The target is a bacterial HIT domain-containing protein, a member of the histidine triad family. The site addressed here consists mostly of loops, with small contributions from helices and a strand, and the binder is a 124-residue nanobody (VHH).

Target sequence: MDCIFCKIIANEIPSTKVFDSERLIVIEDISAQAPTHLLVIPKKHYDSILDCDDDLFMTEAIAAARELSKKYKVDEKGFRLVINTNEEGGQTVFHLHMHIIGGRQLTGQMG

Starting nanobody: QVQLVETGGGLVQPGGSLRLSCAASGFTKPALLEGWARQVPGKGLEWVSYILLNGKKRYQSSVKGRFTISRDNAKSTVYLQMNSLKPEDTAVYYCARLDGELTVSGYQEFVLYWGQGTQVTVSS

Computed backbone of the complex, before any changes:
């Protein structure tokens, strides 16, 4: 399968990795939508959150998000965590990933 | 047809300089990422430097401060200025470009294109 996140995990495509563990990586989004836009990505390929049978992934993803929110100084002013699921949820890459978005005023409108 | 063509390689003494060029043709939109990887003899491919769509530049730690990547959008050309060259920089240097496309169904597809490579040899 030609998955871009699998290729990034394998270092076939370069990325700015800001967190790396046995279960997951966090990278900077190359098409950032905010001053802070990070992607939390499991190293094992799941198409979406519906396919993820590893409950420890979400535990570690949230812990990484909390740590990185302080590193990027979005913890006090705020940030948003987003997991898009399937087409109407806005998922465009079918390898599970969670966005960390912050560093500017976000709108309150959902969707 | 899309194409990436590298030029500027050659033989140079330690401490010398070279400038690599990568001319792109046939592409219809800006790249997500453009840059350079190198194949060191007997080793795997390693990324050297790249420019993102937003202009942000990245460098491998071993070349930071010695190599400079730049882009001339009018000429569709990416450059790698290599200064203070060392024997360990000897490699075939490949230009690379990552394109992305959002399909009508909302699925994003990615294609990584490679040039043919240009040899850089740093030797006394």
């Amino acid at each position: 399968m030609d998955c871009i996140f699998c290729k990034i995990i394998a270092n076939e495509i370069p990325s700015t990795k800001v967190f790396d563990s046995e279960r997951l990586i966090v990278i900077e989004d190359i098409s950032a939508q905010a001053p802070t836009h990070l992607l939390v990505i499991p190293k094992k390929h799941y198409d979406s959150i519906l396919d993820c049978d590893d409950d420890l992934f979400m535990t570690e993803a949230i812990a990484a998000a909390r740590e990185l929110s302080k590193k990027y100084k979005v913890d006090e002013k705020g940030f948003r965590l987003v997991i898009n699921t399937n087409e109407e949820g806005g998922q465009t890459v079918f390898h599970l990933h969670m966005h960390i978005i912050g560093g500017r005023q976000l709108t309150g409108q959902m969707g | 047809q899309v194409q990436l063509v590298e030029t500027g390689g050659g033989l140079v003494q330690p401490g010398g300089s070279l400038r690599l060029s990568c001319a792109a043709s046939g592409f219809t939109k800006p790249a997500l990422l453009e840059g350079w990887a190198r194949q060191v003899p007997g080793k795997g491919l390693e990324w050297v430097s790249y420019i993102l769509l937003n202009g942000k530049k990245r460098y491998q730690s071993s070349v930071k401060g010695r190599f400079t990547i730049s882009r001339d959008n009018a000429k569709s050309t990416v450059y790698l200025q290599m200064n203070s060259l060392k024997p360990e920089d000897t490699a075939v240097y490949y230009c690379a470009r990552l394109d992305g496309e959002l399909t009508v169904s909302g699925y994003q597809e990615f294609v990584l294109y490679w040039g043919q490579g240009t040899q850089v040899t740093v030797s006394s």

Numbering runs sequentially along each chain and follows no antibody scheme. All structures and outcomes described here are computed, not measured.

In the starting model, the binder's Leu33, Trp47 and Tyr50 gather around target Pro14, while its Leu32 and Leu52 rest on target Ile30. Binder Arg58 reaches the target's Thr16 and Glu28. From CDR3, Leu98 meets target Ile13, Leu102 and Gln108 meet Thr92, Tyr107 lies against Phe94, and Phe110 covers Ile4 and Val93. Each variant is compared with the parent, meaning the best design up to that point.

## Variant 1: Y50M

Y50M, in CDR2, comes out far behind the starting design in the prediction. Tyr50 lies against target Pro14, and with methionine the binder cannot be placed reliably. Aromatic rings stack well on proline, so a flexible chain is probably a poor substitute for that flat face.

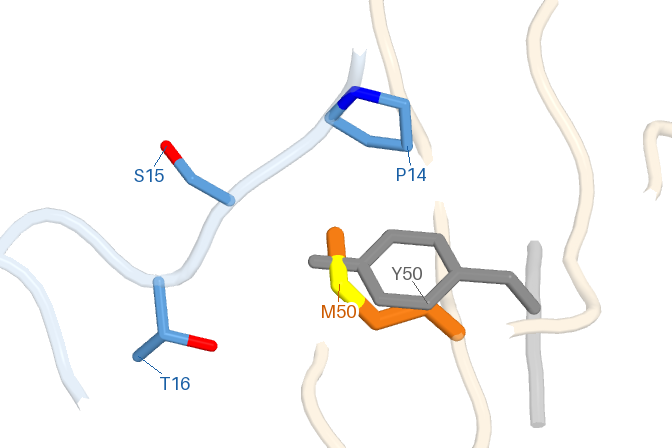
Y50M beside target Pro14, Ser15 and Thr16, with the old side chain in gray, the new one in orange and target residues in blue. Each close-up shows one of several predicted models, with close polar atoms joined by dashes; the text goes by what most predictions agree on, which may be fewer bonds.

## Variant 2: R58K

With R58K in CDR2, the prediction is about level, and the parent stays. Lysine reproduces both arginine's hydrogen bond to target Thr16 and its salt bridge with Glu28, which suggests that either long, positive side chain serves here.

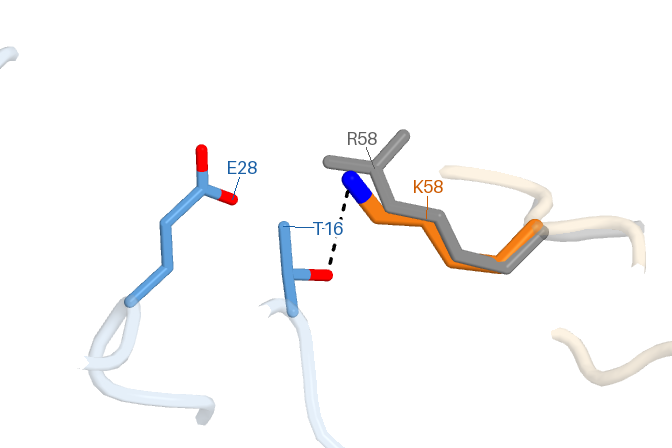
R58K with target Thr16 and Glu28.

## Variant 3: R58H + G106L

R58H + G106L comes out behind in the prediction and is dropped. In the parent, Arg58 bonds to target Thr16 and Glu28, while Gly106 in CDR3 only grazes target Gln91 and Thr92. The variant gives no dependable pose, and this pair alone cannot show which mutation is responsible.

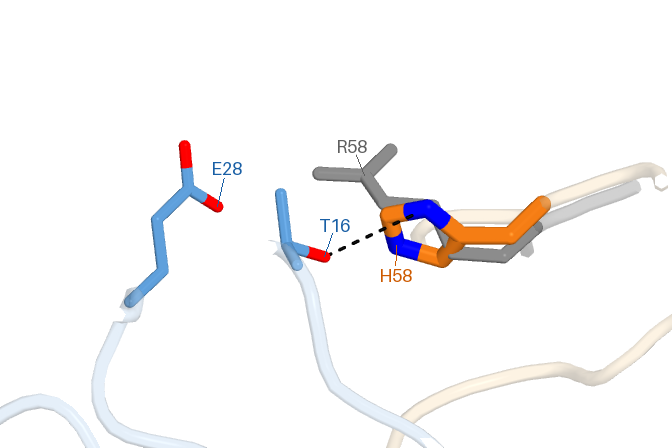
R58H near target Thr16 and Glu28.

## Variant 4: G106L

On its own, G106L falls far behind the parent in the prediction. Glycine's faint contact with target Gln91 and Thr92 gives way to an uncertain placement of the whole binder. Leucine may not fit there, or the loop may need glycine's backbone freedom. The contacts do not explain why the loss is smaller alongside R58H.

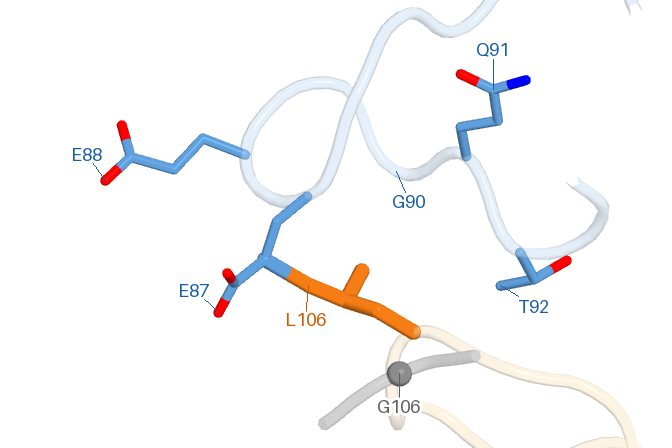
G106L with target Glu87, Glu88, Gly90, Gln91 and Thr92.

## Variant 5: Y50W + Y107F

The prediction puts Y50W + Y107F roughly even with the parent, which is retained. Trp50 keeps the contact with target Pro14 and extends to Ser15, and Phe107 sits against target Phe94 as tyrosine does. Set beside Y50M, this suggests that an aromatic ring is the useful feature at position 50, though tryptophan is tested only in this pair.

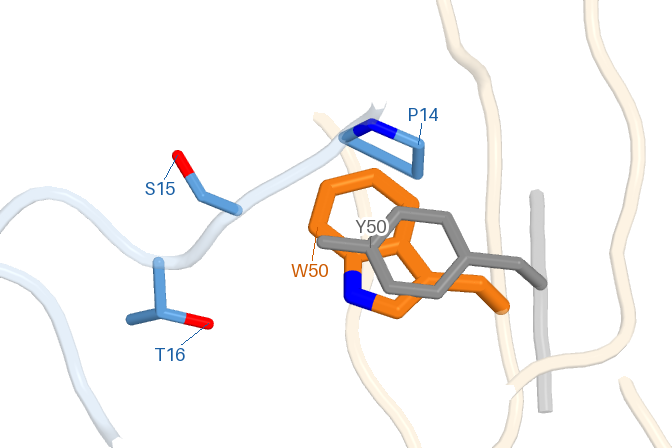
Y50W alongside target Pro14, Ser15 and Thr16.

## Variant 6: Y107R

Y107R, in CDR3, comes out ahead in the prediction and becomes the parent. Arginine lies against target Phe94 just as tyrosine does, and binder Leu98 gains a contact with target Ile4. A guanidinium group can interact favorably with an aromatic ring, so the gain may come from that pairing, from the added hydrophobic packing, or from both.

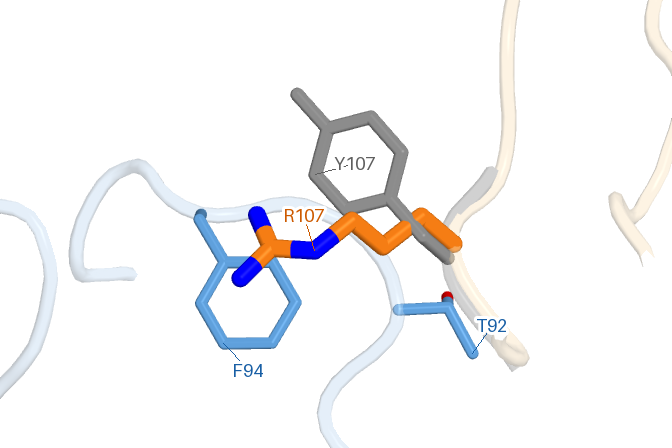
Y107R with target Thr92 and Phe94.

## Variant 7: L98W + R107W

Combining L98W + R107W leaves the design far behind its new parent in the prediction. Before the change, Leu98 fits against target Ile4 and Ile13, and Arg107 against Phe94; afterwards, no trustworthy pose emerges. Two bulky indoles may overcrowd this face of CDR3, but their separate effects are unknown.

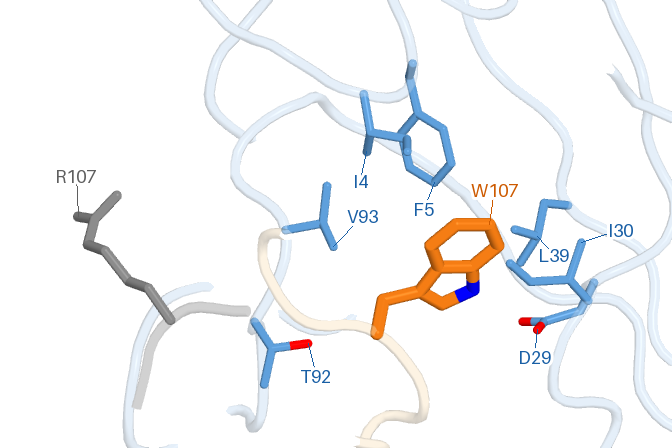
R107W, with the variant laid onto the parent's pose, among target residues including Ile4, Ile30, Thr92 and Val93.

## Variant 8: R58N + R107H

R58N + R107H comes out neither ahead nor behind in the prediction and is not carried forward. Asn58 keeps the hydrogen bond to target Thr16 but loses the salt bridge with Glu28, and His107 stays against target Phe94. The salt bridge therefore looks dispensable, unless one mutation is offsetting the other.

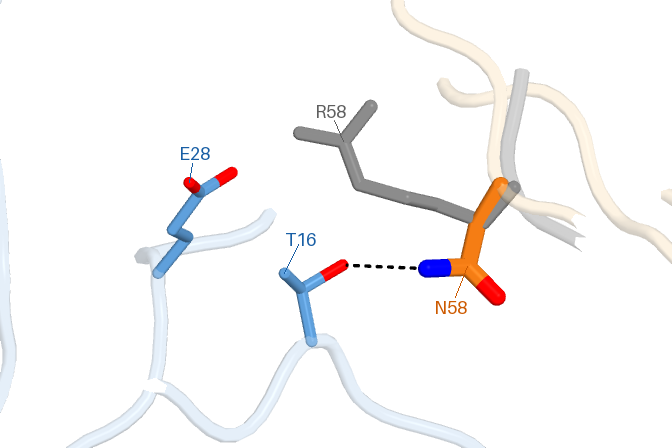
R58N beside target Thr16 and Glu28.

## Variant 9: L102G + G106D

In the prediction, the CDR3 pair L102G + G106D lands far behind. The parent's Leu102 rests on target Thr92, with Gly106 just brushing Gln91 and Thr92, whereas the variant cannot be positioned with confidence. Removing the leucine side chain could cost packing, and aspartate could strain the loop or crowd the target. Either might account for the result.

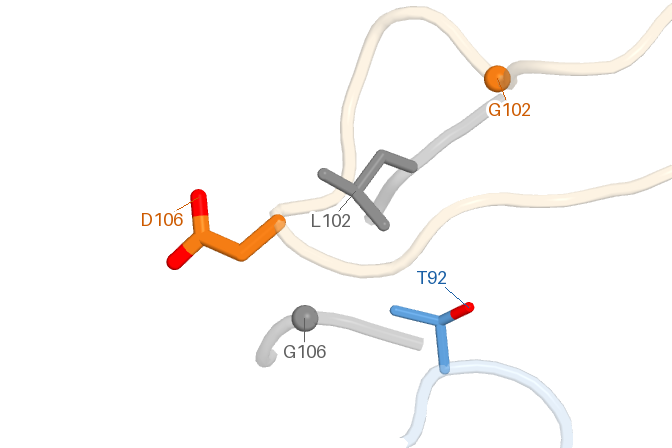
L102G + G106D near target Thr92, with the variant laid onto the parent's pose.

## Variant 10: K56G

K56G, in CDR2, comes out about level in the prediction, so the parent keeps its lysine. Lys56 forms a salt bridge with target Glu28, while glycine makes no lasting contact. As with R58N, giving up a charge pair at Glu28 seems to cost little, perhaps because another positive residue remains nearby.

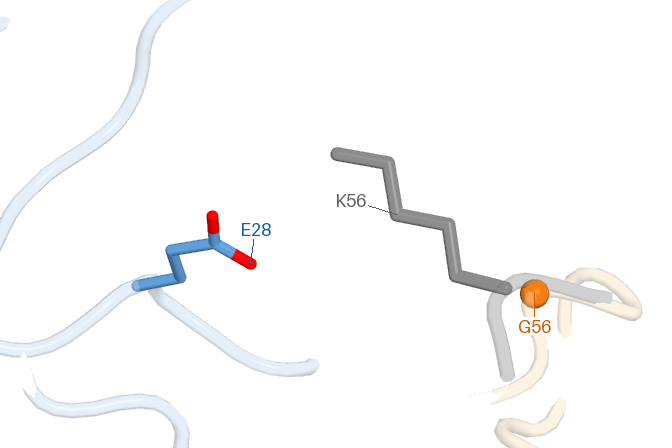
K56G with target Glu28.

## Variant 11: R107V

The prediction places R107V behind the parent. Valine contacts target Ile4 in place of Phe94, and the binder shifts. Its Leu102 gains a contact with target Ser31, and its Thr103 touches and hydrogen-bonds to Thr92. However, binder Leu32 leaves target Ile30, and Tyr50 loses the hydrogen bonds it makes in the parent to the backbone and side chain of target Thr16. A short, branched residue apparently cannot maintain the Phe94 contact that helps set the pose.

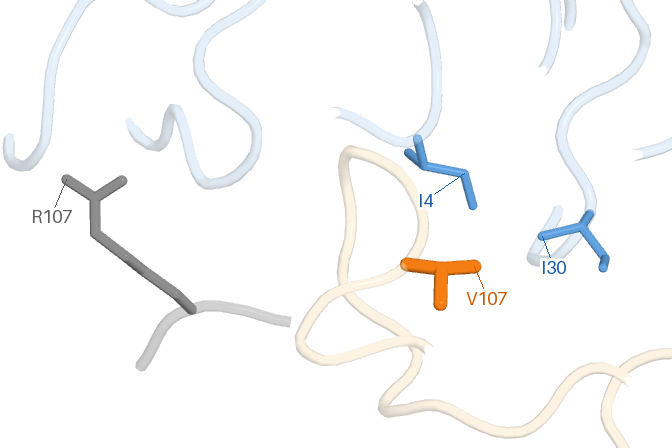
R107V with target Ile4 and Ile30, the old binder laid onto the new pose.

## Variant 12: L52W

Introducing L52W into CDR2 puts the design behind in the prediction. Tryptophan keeps leucine's contact with target Ile30 and adds Pro14 and Ser15. Meanwhile, binder Tyr50 loses its hydrogen bonds to target Thr16, and Arg58 its salt bridge with Glu28. The larger ring seems to disturb its neighbors more than its own packing repays.

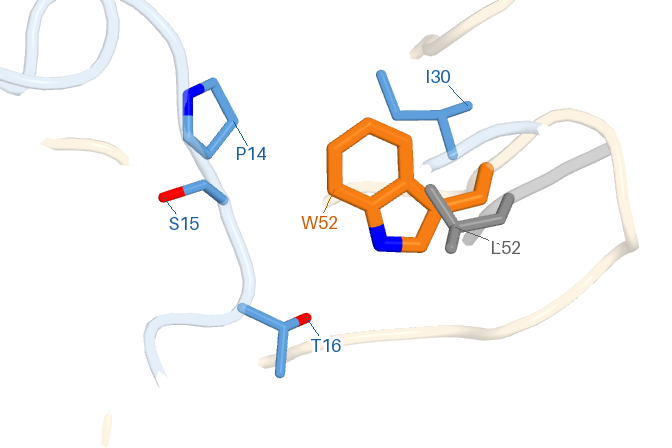
L52W among target Pro14, Ser15, Thr16 and Ile30.

## Variant 13: L33K

L33K, in CDR1, comes out far behind in the prediction. Leu33 belongs to the cluster around target Pro14, and the lysine variant has no reliable binding pose. A likely reason is the cost of burying a charge against a nonpolar surface.

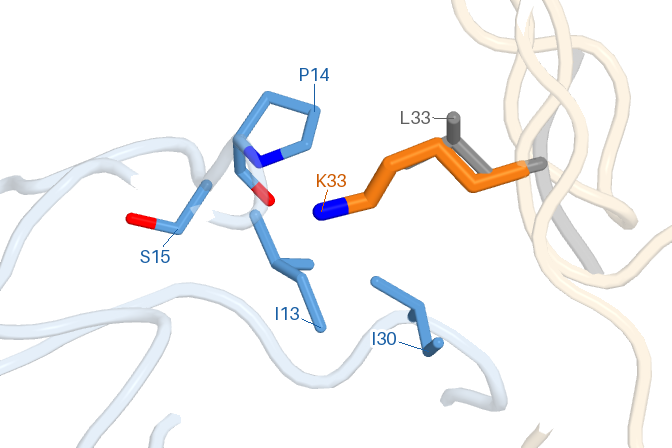
L33K, with the variant laid onto the parent's pose, near target Ile13, Pro14, Ser15 and Ile30.

## Variant 14: V104S

With V104S in CDR3, the design comes out ahead in the prediction, and the parent now carries V104S + Y107R. Neither valine nor serine touches the target consistently, so the contacts do not explain the gain. A small polar residue may simply suit this part of the loop better.

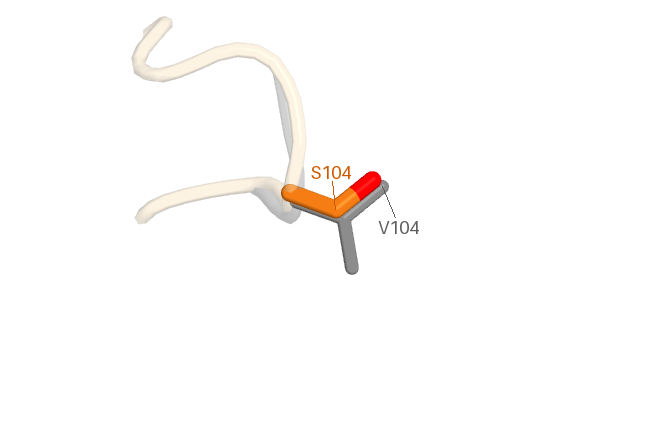
V104S, with no target residue close enough to be drawn.

## Variant 15: L102V + R107K

L102V + R107K ends up behind in the prediction and is set aside. Lys107 preserves the contact with target Phe94, but the shorter Val102 no longer holds leucine's contact with target Thr92. That points toward position 102, although a cost from exchanging arginine for lysine cannot be excluded.

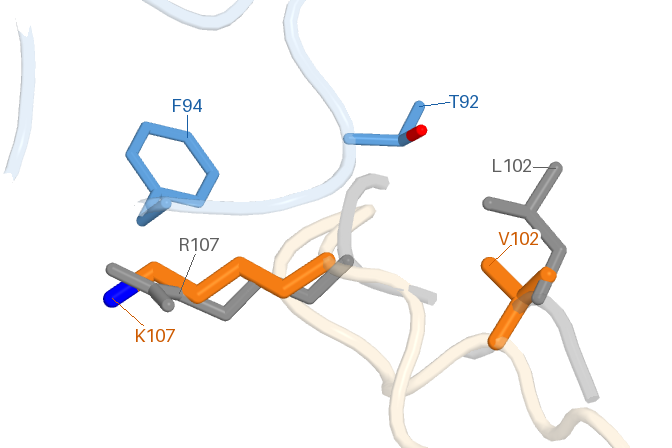
L102V + R107K with target Thr92 and Phe94.

## Variant 16: F110L

The prediction for F110L, in CDR3, is far behind that of the parent. Phe110 spans target Ile4 and Val93, and with leucine the arrangement of the complex becomes uncertain. Since leucine is also hydrophobic, the ring's size and shape probably matter for covering this patch.

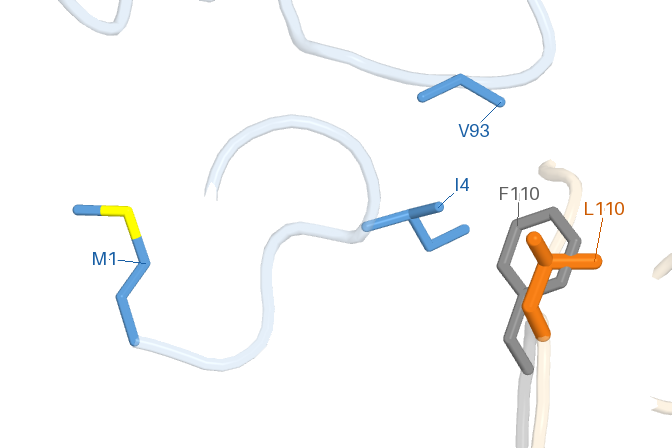
F110L beside target Met1, Ile4 and Val93.

## Variant 17: G100S + V111S

Together, the CDR3 mutations G100S + V111S come out ahead in the prediction, and both join the parent. Position 100 has no persistent target contact before or after. Ser111 lightly brushes target Met1, where valine has no steady contact, and binder Gln108 gains a hydrogen bond to target Thr92. The benefit may be an indirect adjustment of the loop, and neither serine can be credited alone.

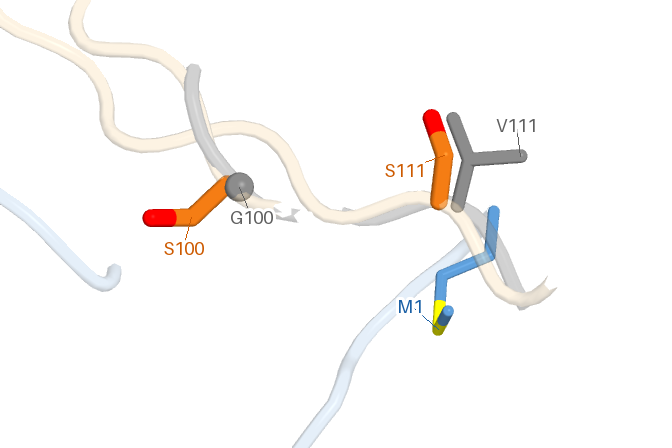
G100S + V111S with target Met1.

## Variant 18: L33Y

L33Y comes out behind in the prediction, so leucine stays. Tyrosine keeps the contact with target Pro14 and also reaches Ile13, while binder Leu98 loses its own contact with Ile13. The ring appears to compete for a surface that CDR3 already covers.

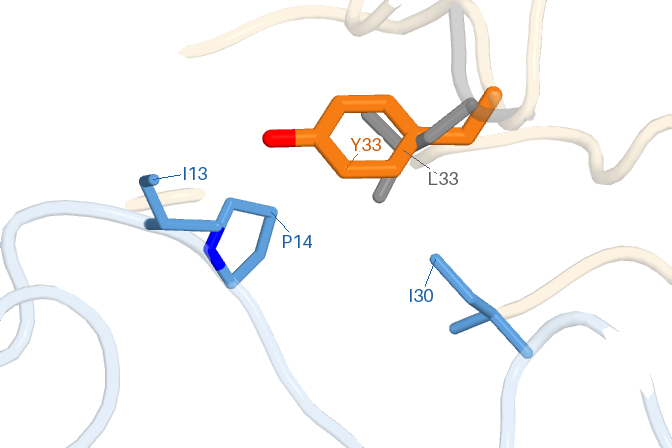
L33Y near target Ile13, Pro14 and Ile30.

## The best design

The overall best carries G100S + V104S + Y107R + V111S. It comes out far ahead of the starting design in the prediction, and its interface is modelled with confidence.

Final nanobody: QVQLVETGGGLVQPGGSLRLSCAASGFTKPALLEGWARQVPGKGLEWVSYILLNGKKRYQSSVKGRFTISRDNAKSTVYLQMNSLKPEDTAVYYCARLDSELTSSGRQEFSLYWGQGTQVTVSS

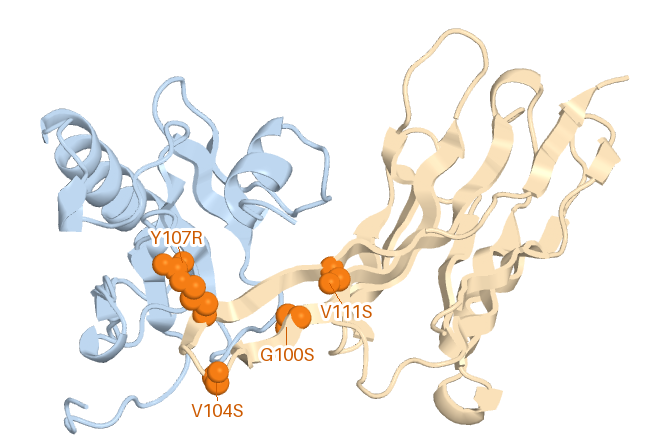
The whole final complex, with the target in pale blue, the binder in pale orange and the side chains that differ from the start as orange spheres.

## What this target wants from a binder

Around target Pro14 and Ile30, the predictions favor a closely fitted hydrophobic surface, supplied by binder Leu32, Leu33, Trp47, Tyr50 and Leu52. Position 50 does best with an aromatic ring, and in the final model its tyrosine also hydrogen-bonds to target Ser15 and Thr16. Leucine is preferred at 33 and 52. Position 58 appears to need only a polar group that can bond to target Thr16, and the individual salt bridges to Glu28 seem to matter less.

In CDR3, the predictions favor Phe110 over target Met1, Ile4 and Val93, glycine at 106, and a residue at 107 that reaches target Phe94, with arginine ahead of tyrosine and valine. Leu98 on target Ile4 and Ile13 and Leu102 on Thr92 look worth keeping, though both are changed only in paired mutations. Gln108 bonds to target Thr92 but, like Leu32 and Trp47, is never varied. Serine is favored at 104, and at 100 and 111 as a pair, despite little or no direct contact.

The changes to avoid, on these predictions, are lysine at 33, large rings at 33 or 52, loss of the ring at 50 or 110, bulk at 106 and a short, branched residue at 107. A mutation that adds contacts can still come out behind when it displaces those of its neighbors.